Designing a minibinder against a SapC family protein

A binding site made of strands and loops poses a mixed chemical problem: exposed backbone needs hydrogen-bond partners, nonpolar side chains need cover, and the charges around them need water or an opposite charge. The target here, a SapC family protein from Microbulbifer, presents all of these to a 73-residue minibinder. Every structure and outcome below is a prediction, with no laboratory measurement behind it.

Target sequence: MAQIKALDKKAHANLKLTQDITFDHVGGNHILPLVVQEIVQAAQSYPILFVKDQNTEQFKVVALTGLRPGENLFSGAEGWNGSYVPLQVRTYPFVLVKNPENADQAVLCIDEDSSMLSESEGEALFDGEGEQTDYLKNRAQAVVETAQRVTVTESFIEFLESKDLFTQKKLTLRVSEDEKPYDLTGFYVIDEEKLNNLSDEDFLELRKRGALPAIYASMMSSMQVQNLIRRKRLN

Starting binder: SKSRFGKNKKPFIYMAEEIIEIMEEGKEEPEEFTLSDLKFLKEILFYFPSISGEEKREILKILEEEIKIKESQ

In silico complex, binder last:
């Protein structure tokens, strides 16, 4: 269980951060959130899908990293078994706690239970004077930039939804002939027919917003489901 | 330089010491905190490792009283 605490120069004075080797913090995740800027890259490794957040009713774009809840076919003791690690996986162990009513307010926190933390190995977060190290400043900047990209992505997804482009997709999976097929539900994809039936004005708006590469990459990424099945069979 | 909660400076991010300073300034001028600010301060208080459990309870009582006042206006 994570122990999220505000980063504190007194409490964390001696903390150092090692590299993430196993990515075990997402080892139980069969979907991982993406930002729009990484969709084209991620589509080369993962099926790209959309899900509706139960709390906000907003759609989110995700990479499918496992064939059932609790499974991640890419994390493990030997590292990330893929060519690209999603951006929000790489910000760990840092966490922003945002004010939901004021986007300009957030507190930088750290997961104190992270295996990346050490008092002897890795990059120090604070110097001997209690000032932030250059390492911490760079990590904090990356976390902030990622959060900004999440906000941009939320607007991008709302724009796609406003064009009625999503349709539900049930993934019927059979890993081996000895198992019953089962369904993963709750996923959405961009519907090719809806996309092709957009008015000229709406389609031009997609182009002007730069949405087309992400749209087509997400549609083509369906081929990656077979890659997941292959990975599961080899395990 | 002095940081204010979302008004005087733009770090997008606060660390624990900055929030503590903001809360202490707010104790002297409570009308400058919005209801949203107070609710957020209450939420993030749980995350602070260097504030003792007794201090957290005292700060929480102050925040809850101010929230109650704001909600009644």
């Amino acid at each position: 269980m994570a122990q999220i605490k505000a980063l504190d120069k007194k409490a964390h004075a001696n903390l150092k951060l090692t590299q993430d080797i196993t990515f075990d913090h997402v080892g139980g995740n069969h979907i991982l959130p993406l930002v729009v800027q990484e969709i084209v890259q991620a589509a080369q490794s993962y099926p790209i899908l959309f899900v509706k957040d139960q709390n906000t009713e907003q759609f989110k774009v995700v990479a499918l990293t496992g064939l059932r809840p609790g499974e991640n076919l890419f994390s493990g003791a030997e590292g990330w078994n893929g060519s690209y690690v999603p951006l929000q996986v790489r910000t760990y162990p840092f966490v922003l706690v945002k004010n939901p009513e004021n986007a300009d307010q957030a507190v930088l926190c750290i997961d104190e239970d992270s295996s990346m933390l050490s008092e002897s190995e890795g990059e120090a977060l604070f110097d001997g004077e209690g000032e932030q190290t250059d390492y911490l400043k760079n990590r904090a900047q990356a976390v902030v930039e990622t959060a900004q990209r999440v906000t941009v992505t939320e607007s991008f997804i709302e724009f796609l939804e406003s064009k009625d482009l999503f349709t539900q997709k049930k993934l019927t999976l059979r890993v081996s002939e000895d198992e019953k097929p089962y369904d993963l539900t709750g996923f959405y994809v961009i519907d090719e027919e809806k996309l092709n039936n957009l008015s000229d004005e709406d389609f031009l708006e997609l182009r002007k917003r730069g949405a087309l590469p992400a749209i087509y990459a997400s549609m083509m990424s369906s081929m990656q489901v077979q890659n997941l099945i292959r990975r599961k069979r080899l395990n | 330089s002095k940081s204010r909660f979302g008004k005087n400076k733009k770090p997008f991010i606060y660390m624990a010491e900055e929030i503590i300073e903001i809360m202490e300034e707010g104790k002297e001028e409570p009308e400058e905190f919005t209801l949203s600010d107070l609710k957020f301060l209450k939420e993030i208080l749980f995350y602070f490792p260097s504030i003792s459990g007794e201090e957290k309870r005292e700060i929480l009582k102050i925040l809850e009283e101010e929230i109650k006042i704001k909600e009644s206006q």

The binder's strand, Phe12 to Tyr14, pairs with the target backbone at Ala106 and Leu108. Its first helix meets target Leu7 to Lys9, and its second lies across target Val97 to Val107. Each trial edits the parent sequence, meaning the best design so far.

The first trial puts histidine in place of Phe12 and ranks worse. In the binder's strand, phenylalanine rests against target Ala103, Asp104 and Val144 while its backbone bonds to Ala106. The variant has no reliable placement; a smaller, more polar ring probably covers this patch less well.

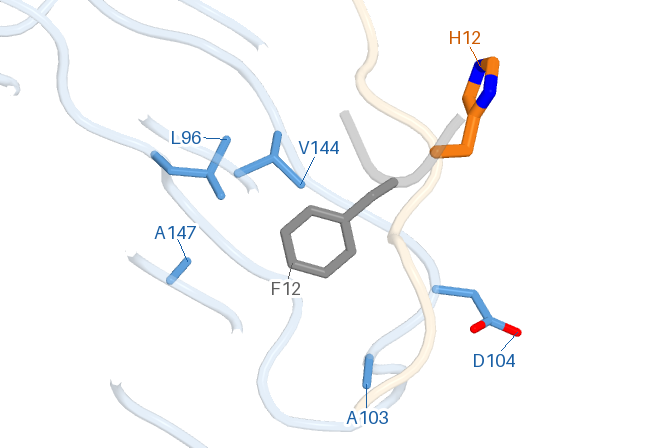
Histidine (new, orange) in place of Phe12 (old, gray), with target residues in blue, including Ala103, Asp104 and Val144. The close-ups each come from a single predicted structure, whose polar contacts are dashed; the text follows the consensus of the predictions, so the two can differ.

Glutamate in place of Ser36 is disfavored by the calculation. This second-helix serine hydrogen-bonds to target Asn99 and Glu101. The variant's position is uncertain, but repulsion between the new acid and target Glu101 is a plausible cause.

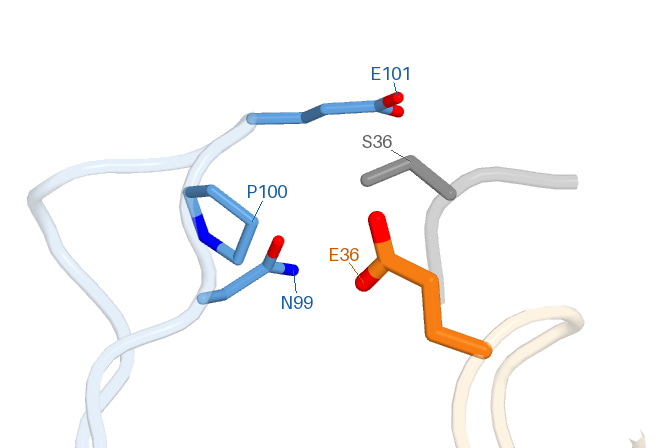
Glutamate in place of Ser36, overlaid on the parent's pose near target Asn99 and Glu101.

With valine in place of Phe5, the design is inferior by the score. The loop phenylalanine leans on target Gln105, which the shorter valine may fail to reach, although no dependable pose emerges to check this.

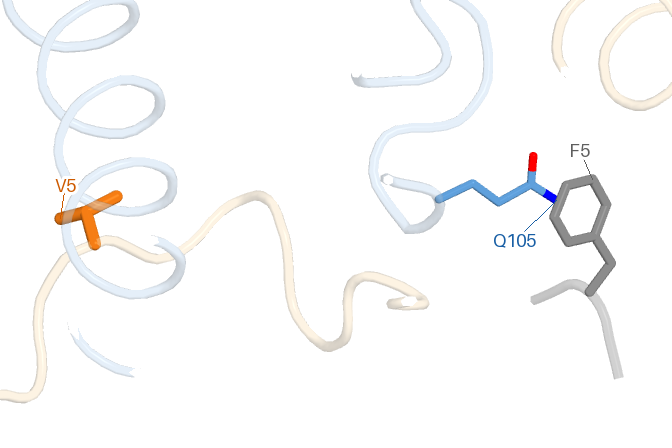
Valine in place of Phe5, overlaid on the parent's pose near target Gln105.

Tryptophan in place of Ile19 is predicted to destabilize the complex. Isoleucine reaches from the first helix to target Val107. The variant cannot be placed with confidence, perhaps because the bulky indole crowds a compact nonpolar contact.

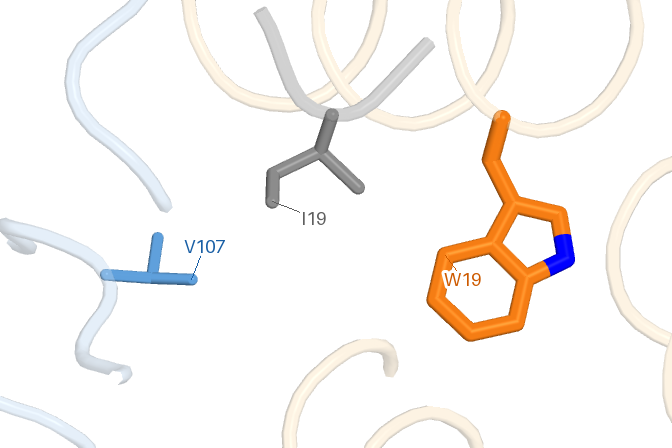
Tryptophan in place of Ile19, overlaid on the parent's pose near target Val107.

Proline in place of Tyr14 ranks worse. Tyrosine touches target Gln105, and its backbone pairs with Ala106 and Leu108; the variant finds no convincing pose. Proline removes both the aromatic ring and the amide hydrogen used in strand pairing, and either loss could matter.

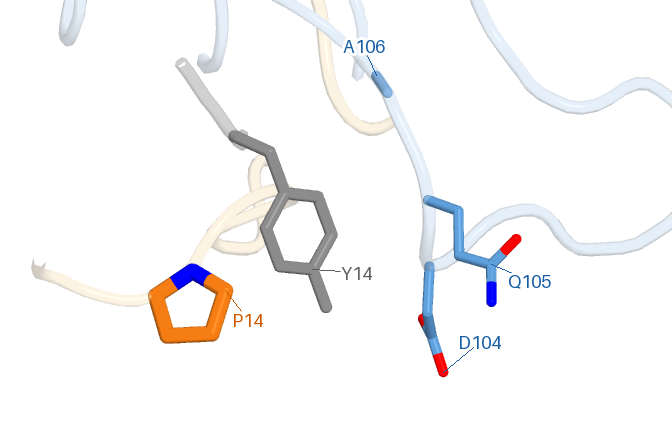
Proline in place of Tyr14, overlaid on the parent's pose near target Gln105 and Ala106.

Arginine in place of Lys39 is favored by the calculation. On the second helix, lysine has no lasting target contact, whereas arginine forms a salt bridge with target Glu101. Its longer reach and broad charged group probably suit that acid, outweighing a lost contact between binder Phe40 and target Val97. Arg39 joins the parent sequence.

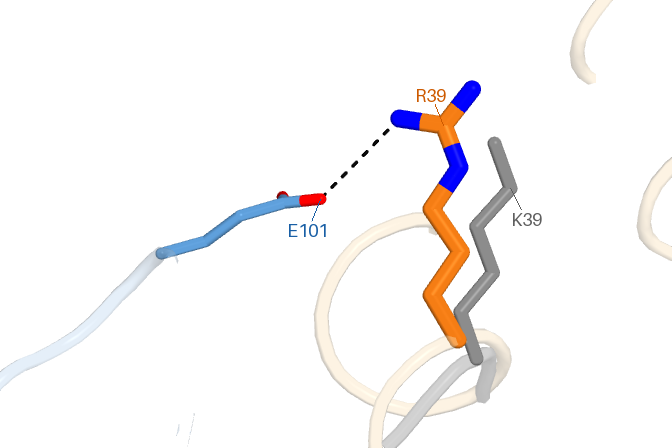
Arginine in place of Lys39, with target Glu101.

Valine in place of Tyr14 makes the design far less likely to bind, by the model. The parent's backbone bonds to target Ala106 and Leu108 give way to an unresolved pose. Valine, unlike proline, normally suits strands, so the two results together suggest that the tyrosine side chain itself matters.

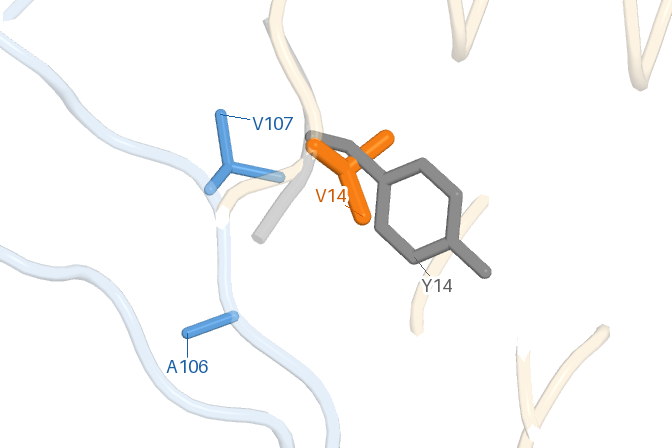
Valine in place of Tyr14, with target Ala106 and Val107.

Glutamate in place of Tyr47 is inferior by the score. At the end of the second helix, tyrosine nestles against target Ile4, Lys5 and Val97 and makes a backbone bond with Ala6. The variant's placement is unreliable; a carboxylate would likely be costly to bury in these largely nonpolar surroundings.

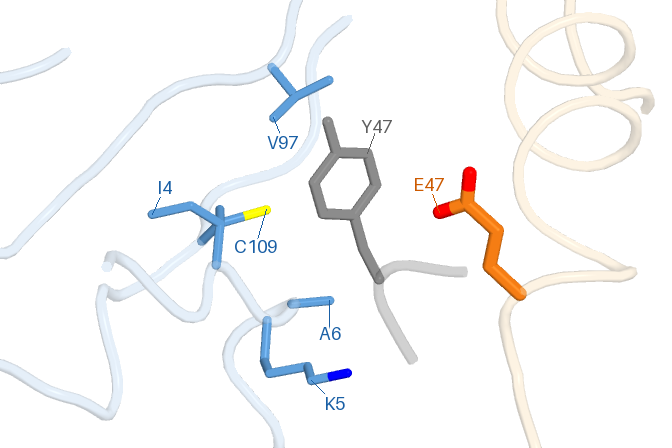
Glutamate in place of Tyr47, overlaid on the parent's pose near target Ile4, Lys5 and Val97.

Histidine in place of Glu43 ranks better and is carried forward. The second-helix glutamate only grazes target Val97, Lys98 and Pro100. Histidine hydrogen-bonds to the backbone of target Lys98 and rests on Pro100, so its ring appears to supply polar and packing contacts together.

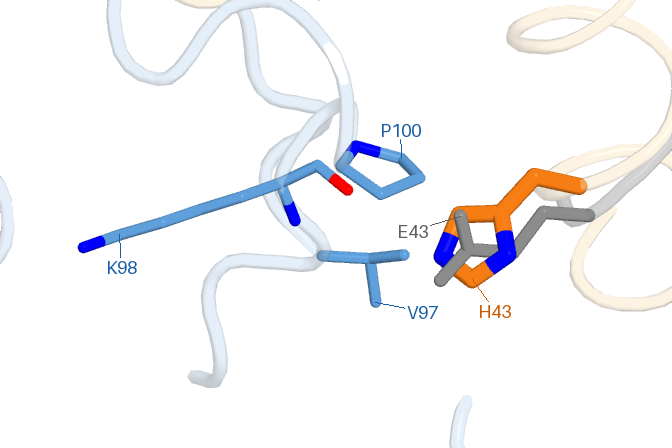
Histidine in place of Glu43, with target Val97, Lys98 and Pro100.

Valine in place of Ile13, serine in place of Met15 and leucine in place of Phe46 are together strongly disfavored by the calculation. In the parent, Ile13 contacts target Leu96, Ala106, Leu108 and Val144, Met15 meets target Leu7, Gln132 and Leu136, and Phe46 brushes target Lys5. The variant has no trustworthy pose. Lost nonpolar bulk is a likely cause, but no single edit can be blamed.

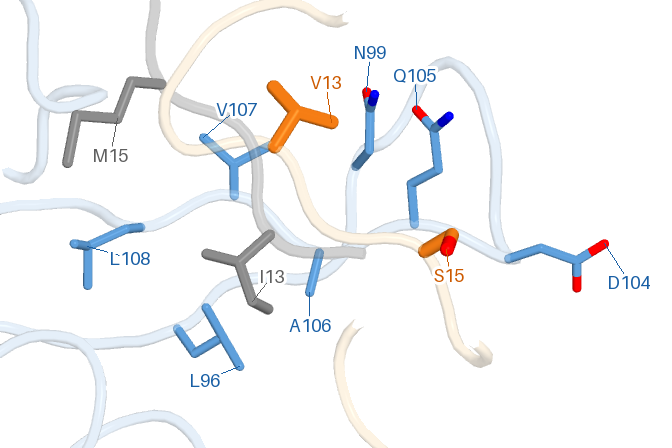
Valine in place of Ile13 and serine in place of Met15, with target residues including Leu96, Ala106 and Leu108.

A trial combining lysine in place of Phe12, phenylalanine in place of Tyr47 and glutamate in place of Lys68 ranks worse. Lys12 keeps the backbone bond to target Ala106 and trades packing against Asp104 for another backbone bond. Phe47 retains target Ile4, Ala6 and Val97 but loses Cys109, while position 68, on the third helix, has no stable target contact either way. The binder also shifts, so thinner packing is only one possible explanation.

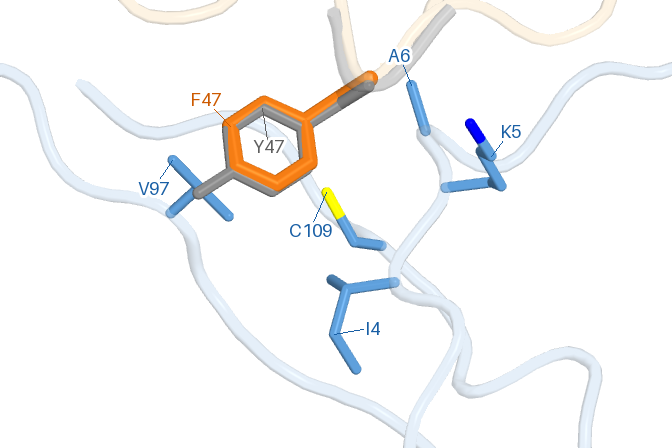
Phenylalanine in place of Tyr47, with target residues including Ile4, Val97 and Cys109.

Tyrosine in place of Glu17 is predicted to destabilize the complex greatly. The first-helix glutamate lies against target Lys9, and the variant cannot be positioned reliably. Replacing an acid with a large neutral ring may sacrifice attraction to that lysine.

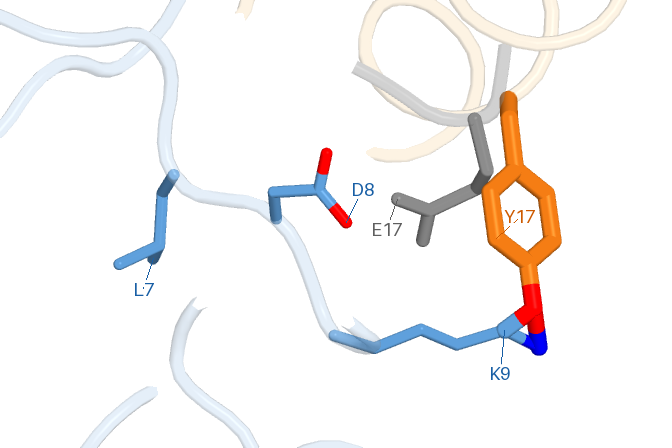
Tyrosine in place of Glu17, with target Leu7, Asp8 and Lys9.

Proline in place of Lys10, proline in place of Phe46 and methionine in place of Phe48 together rank far better, and all enter the parent sequence. Pro10 brings a previously unengaged loop position against target Asp104. Pro46 turns a glancing contact with target Lys5 into a hydrogen bond from its backbone, while Met48 only skims target Lys5 and Ala6, where phenylalanine packed against Ala6. Elsewhere, binder Ala16 gains packing on target Ala6 and binder Ser36 a hydrogen bond to target Glu101, while binder Phe40 loses target Ala106 and Val107. A reshaped helix end may seat the binder better, but this trial cannot divide the credit.

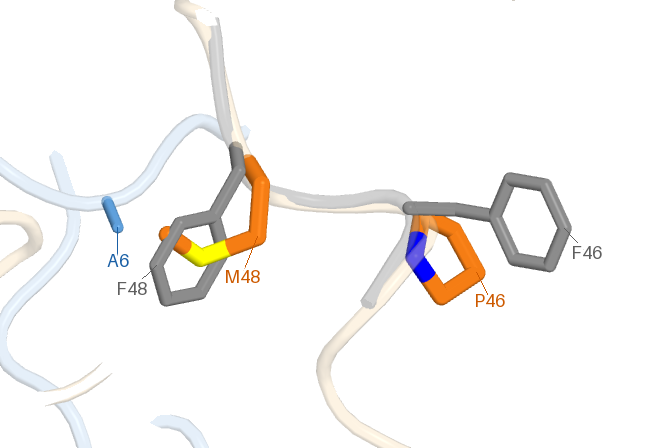
Methionine in place of Phe48 and proline in place of Phe46, with target Ala6.

Lysine in place of Pro10 leaves the ranking about the same, and the parent keeps proline. Target Asp104 loses both its contact with this position and its backbone bond to binder Phe12, while binder Phe40 regains target Ala106. The preceding gain therefore probably comes from position 46, position 48 or both.

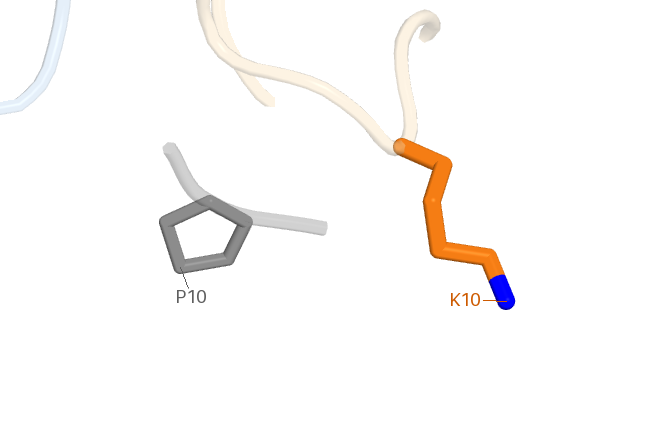
Lysine in place of Pro10, with the parent overlaid on the new pose.

Threonine in place of Phe40 is far inferior by the score. From the second helix, phenylalanine lies on target Asn99 and Gln105; threonine holds no steady contact, and the binder adopts a different pose. The broad ring may help set the helix's position, even against polar partners.

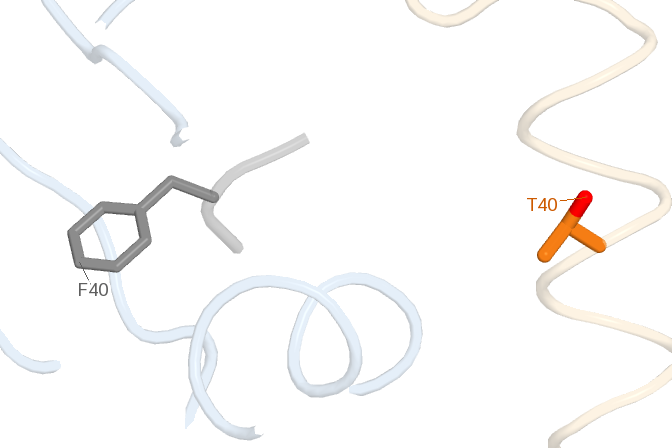
Threonine in place of Phe40, with the parent overlaid on the new pose.

With glycine in place of Asn8, the design is more likely to bind, by the model, and becomes the parent sequence. Neither residue in this loop contacts the target consistently, so the contacts do not explain the gain.

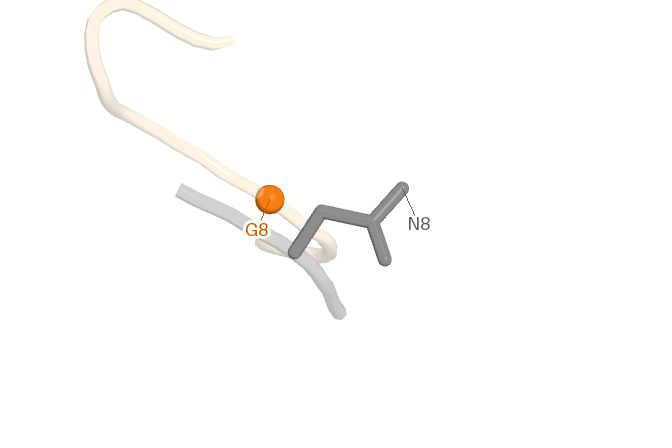
Glycine in place of Asn8 in the binder.

Tryptophan in place of Tyr47 ranks far worse. Both rings touch target Ile4 and Val97, and the backbone bond to target Ala6 persists. The contacts leave the loss unexplained, though the site may be sensitive to ring shape or to the missing hydroxyl.

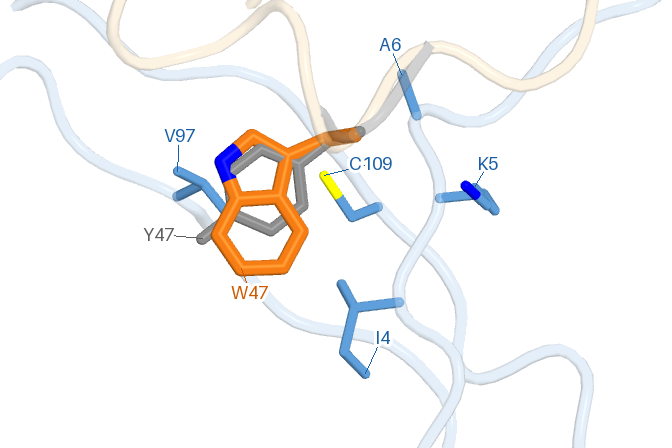
Tryptophan in place of Tyr47, with target residues including Ile4, Ala6 and Val97.

Valine in place of Ile19, leucine in place of Phe40 and arginine in place of Met48 are jointly disfavored by a wide margin. In the parent, Ile19 covers target Val107, Phe40 meets target Asn99 and Gln105, and Met48 grazes target Lys5 and Ala6. The variant's pose is uncertain. Smaller packing groups and a positive charge near target Lys5 could each contribute.

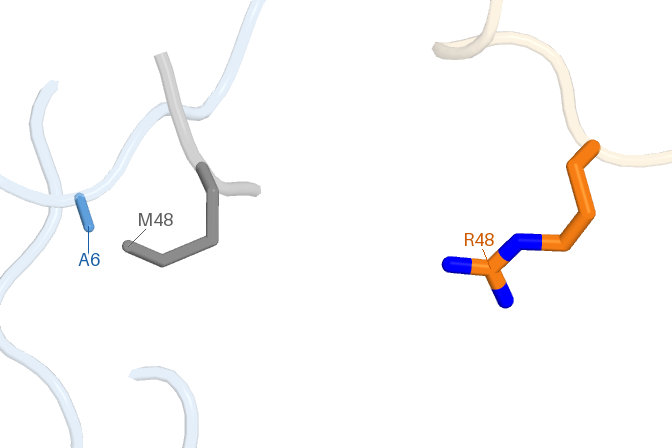
Arginine in place of Met48, overlaid on the parent's pose near target Ala6.

The best design overall carries Gly8, Pro10, Arg39, His43, Pro46 and Met48. It ranks far better than the start, and its interface is predicted with confidence.

Final binder: SKSRFGKGKPPFIYMAEEIIEIMEEGKEEPEEFTLSDLRFLKHILPYMPSISGEEKREILKILEEEIKIKESQ

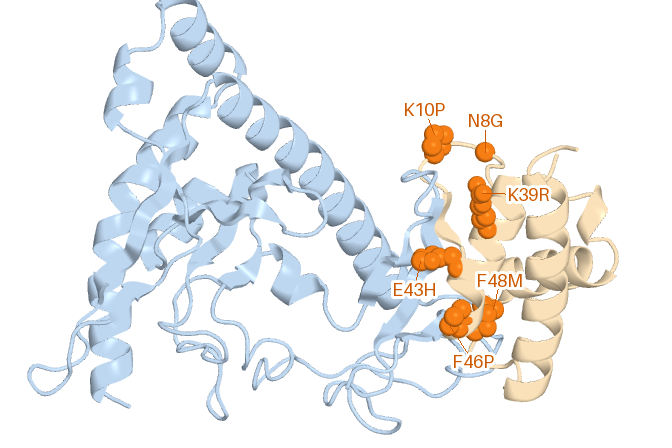
The final complex, with the target pale blue, the binder pale orange and side chains that differ from the start as orange spheres.

The predictions favor a binder whose strand pairs with the target backbone from Asp104 to Leu108 and keeps aromatic residues at 12 and 14. They also favor phenylalanine at 5 and 40 beside target Gln105, isoleucine at 19 on target Val107, and tyrosine at 47 against target Ile4 and Val97. Nonpolar bulk at 13 and 15, and the pairing of Pro46 with Met48, are supported only by combined edits.

Around that core, the preferred side chains complement the target's loops: an acid at 17, which forms a salt bridge with target Lys9 in the final model, serine at 36 and arginine at 39 for target Glu101, and histidine at 43 beside target Pro100. The predictions argue against acids at 36 or 47, smaller replacements for the rings at 5, 12, 14 and 40, and tryptophan at 19 or 47.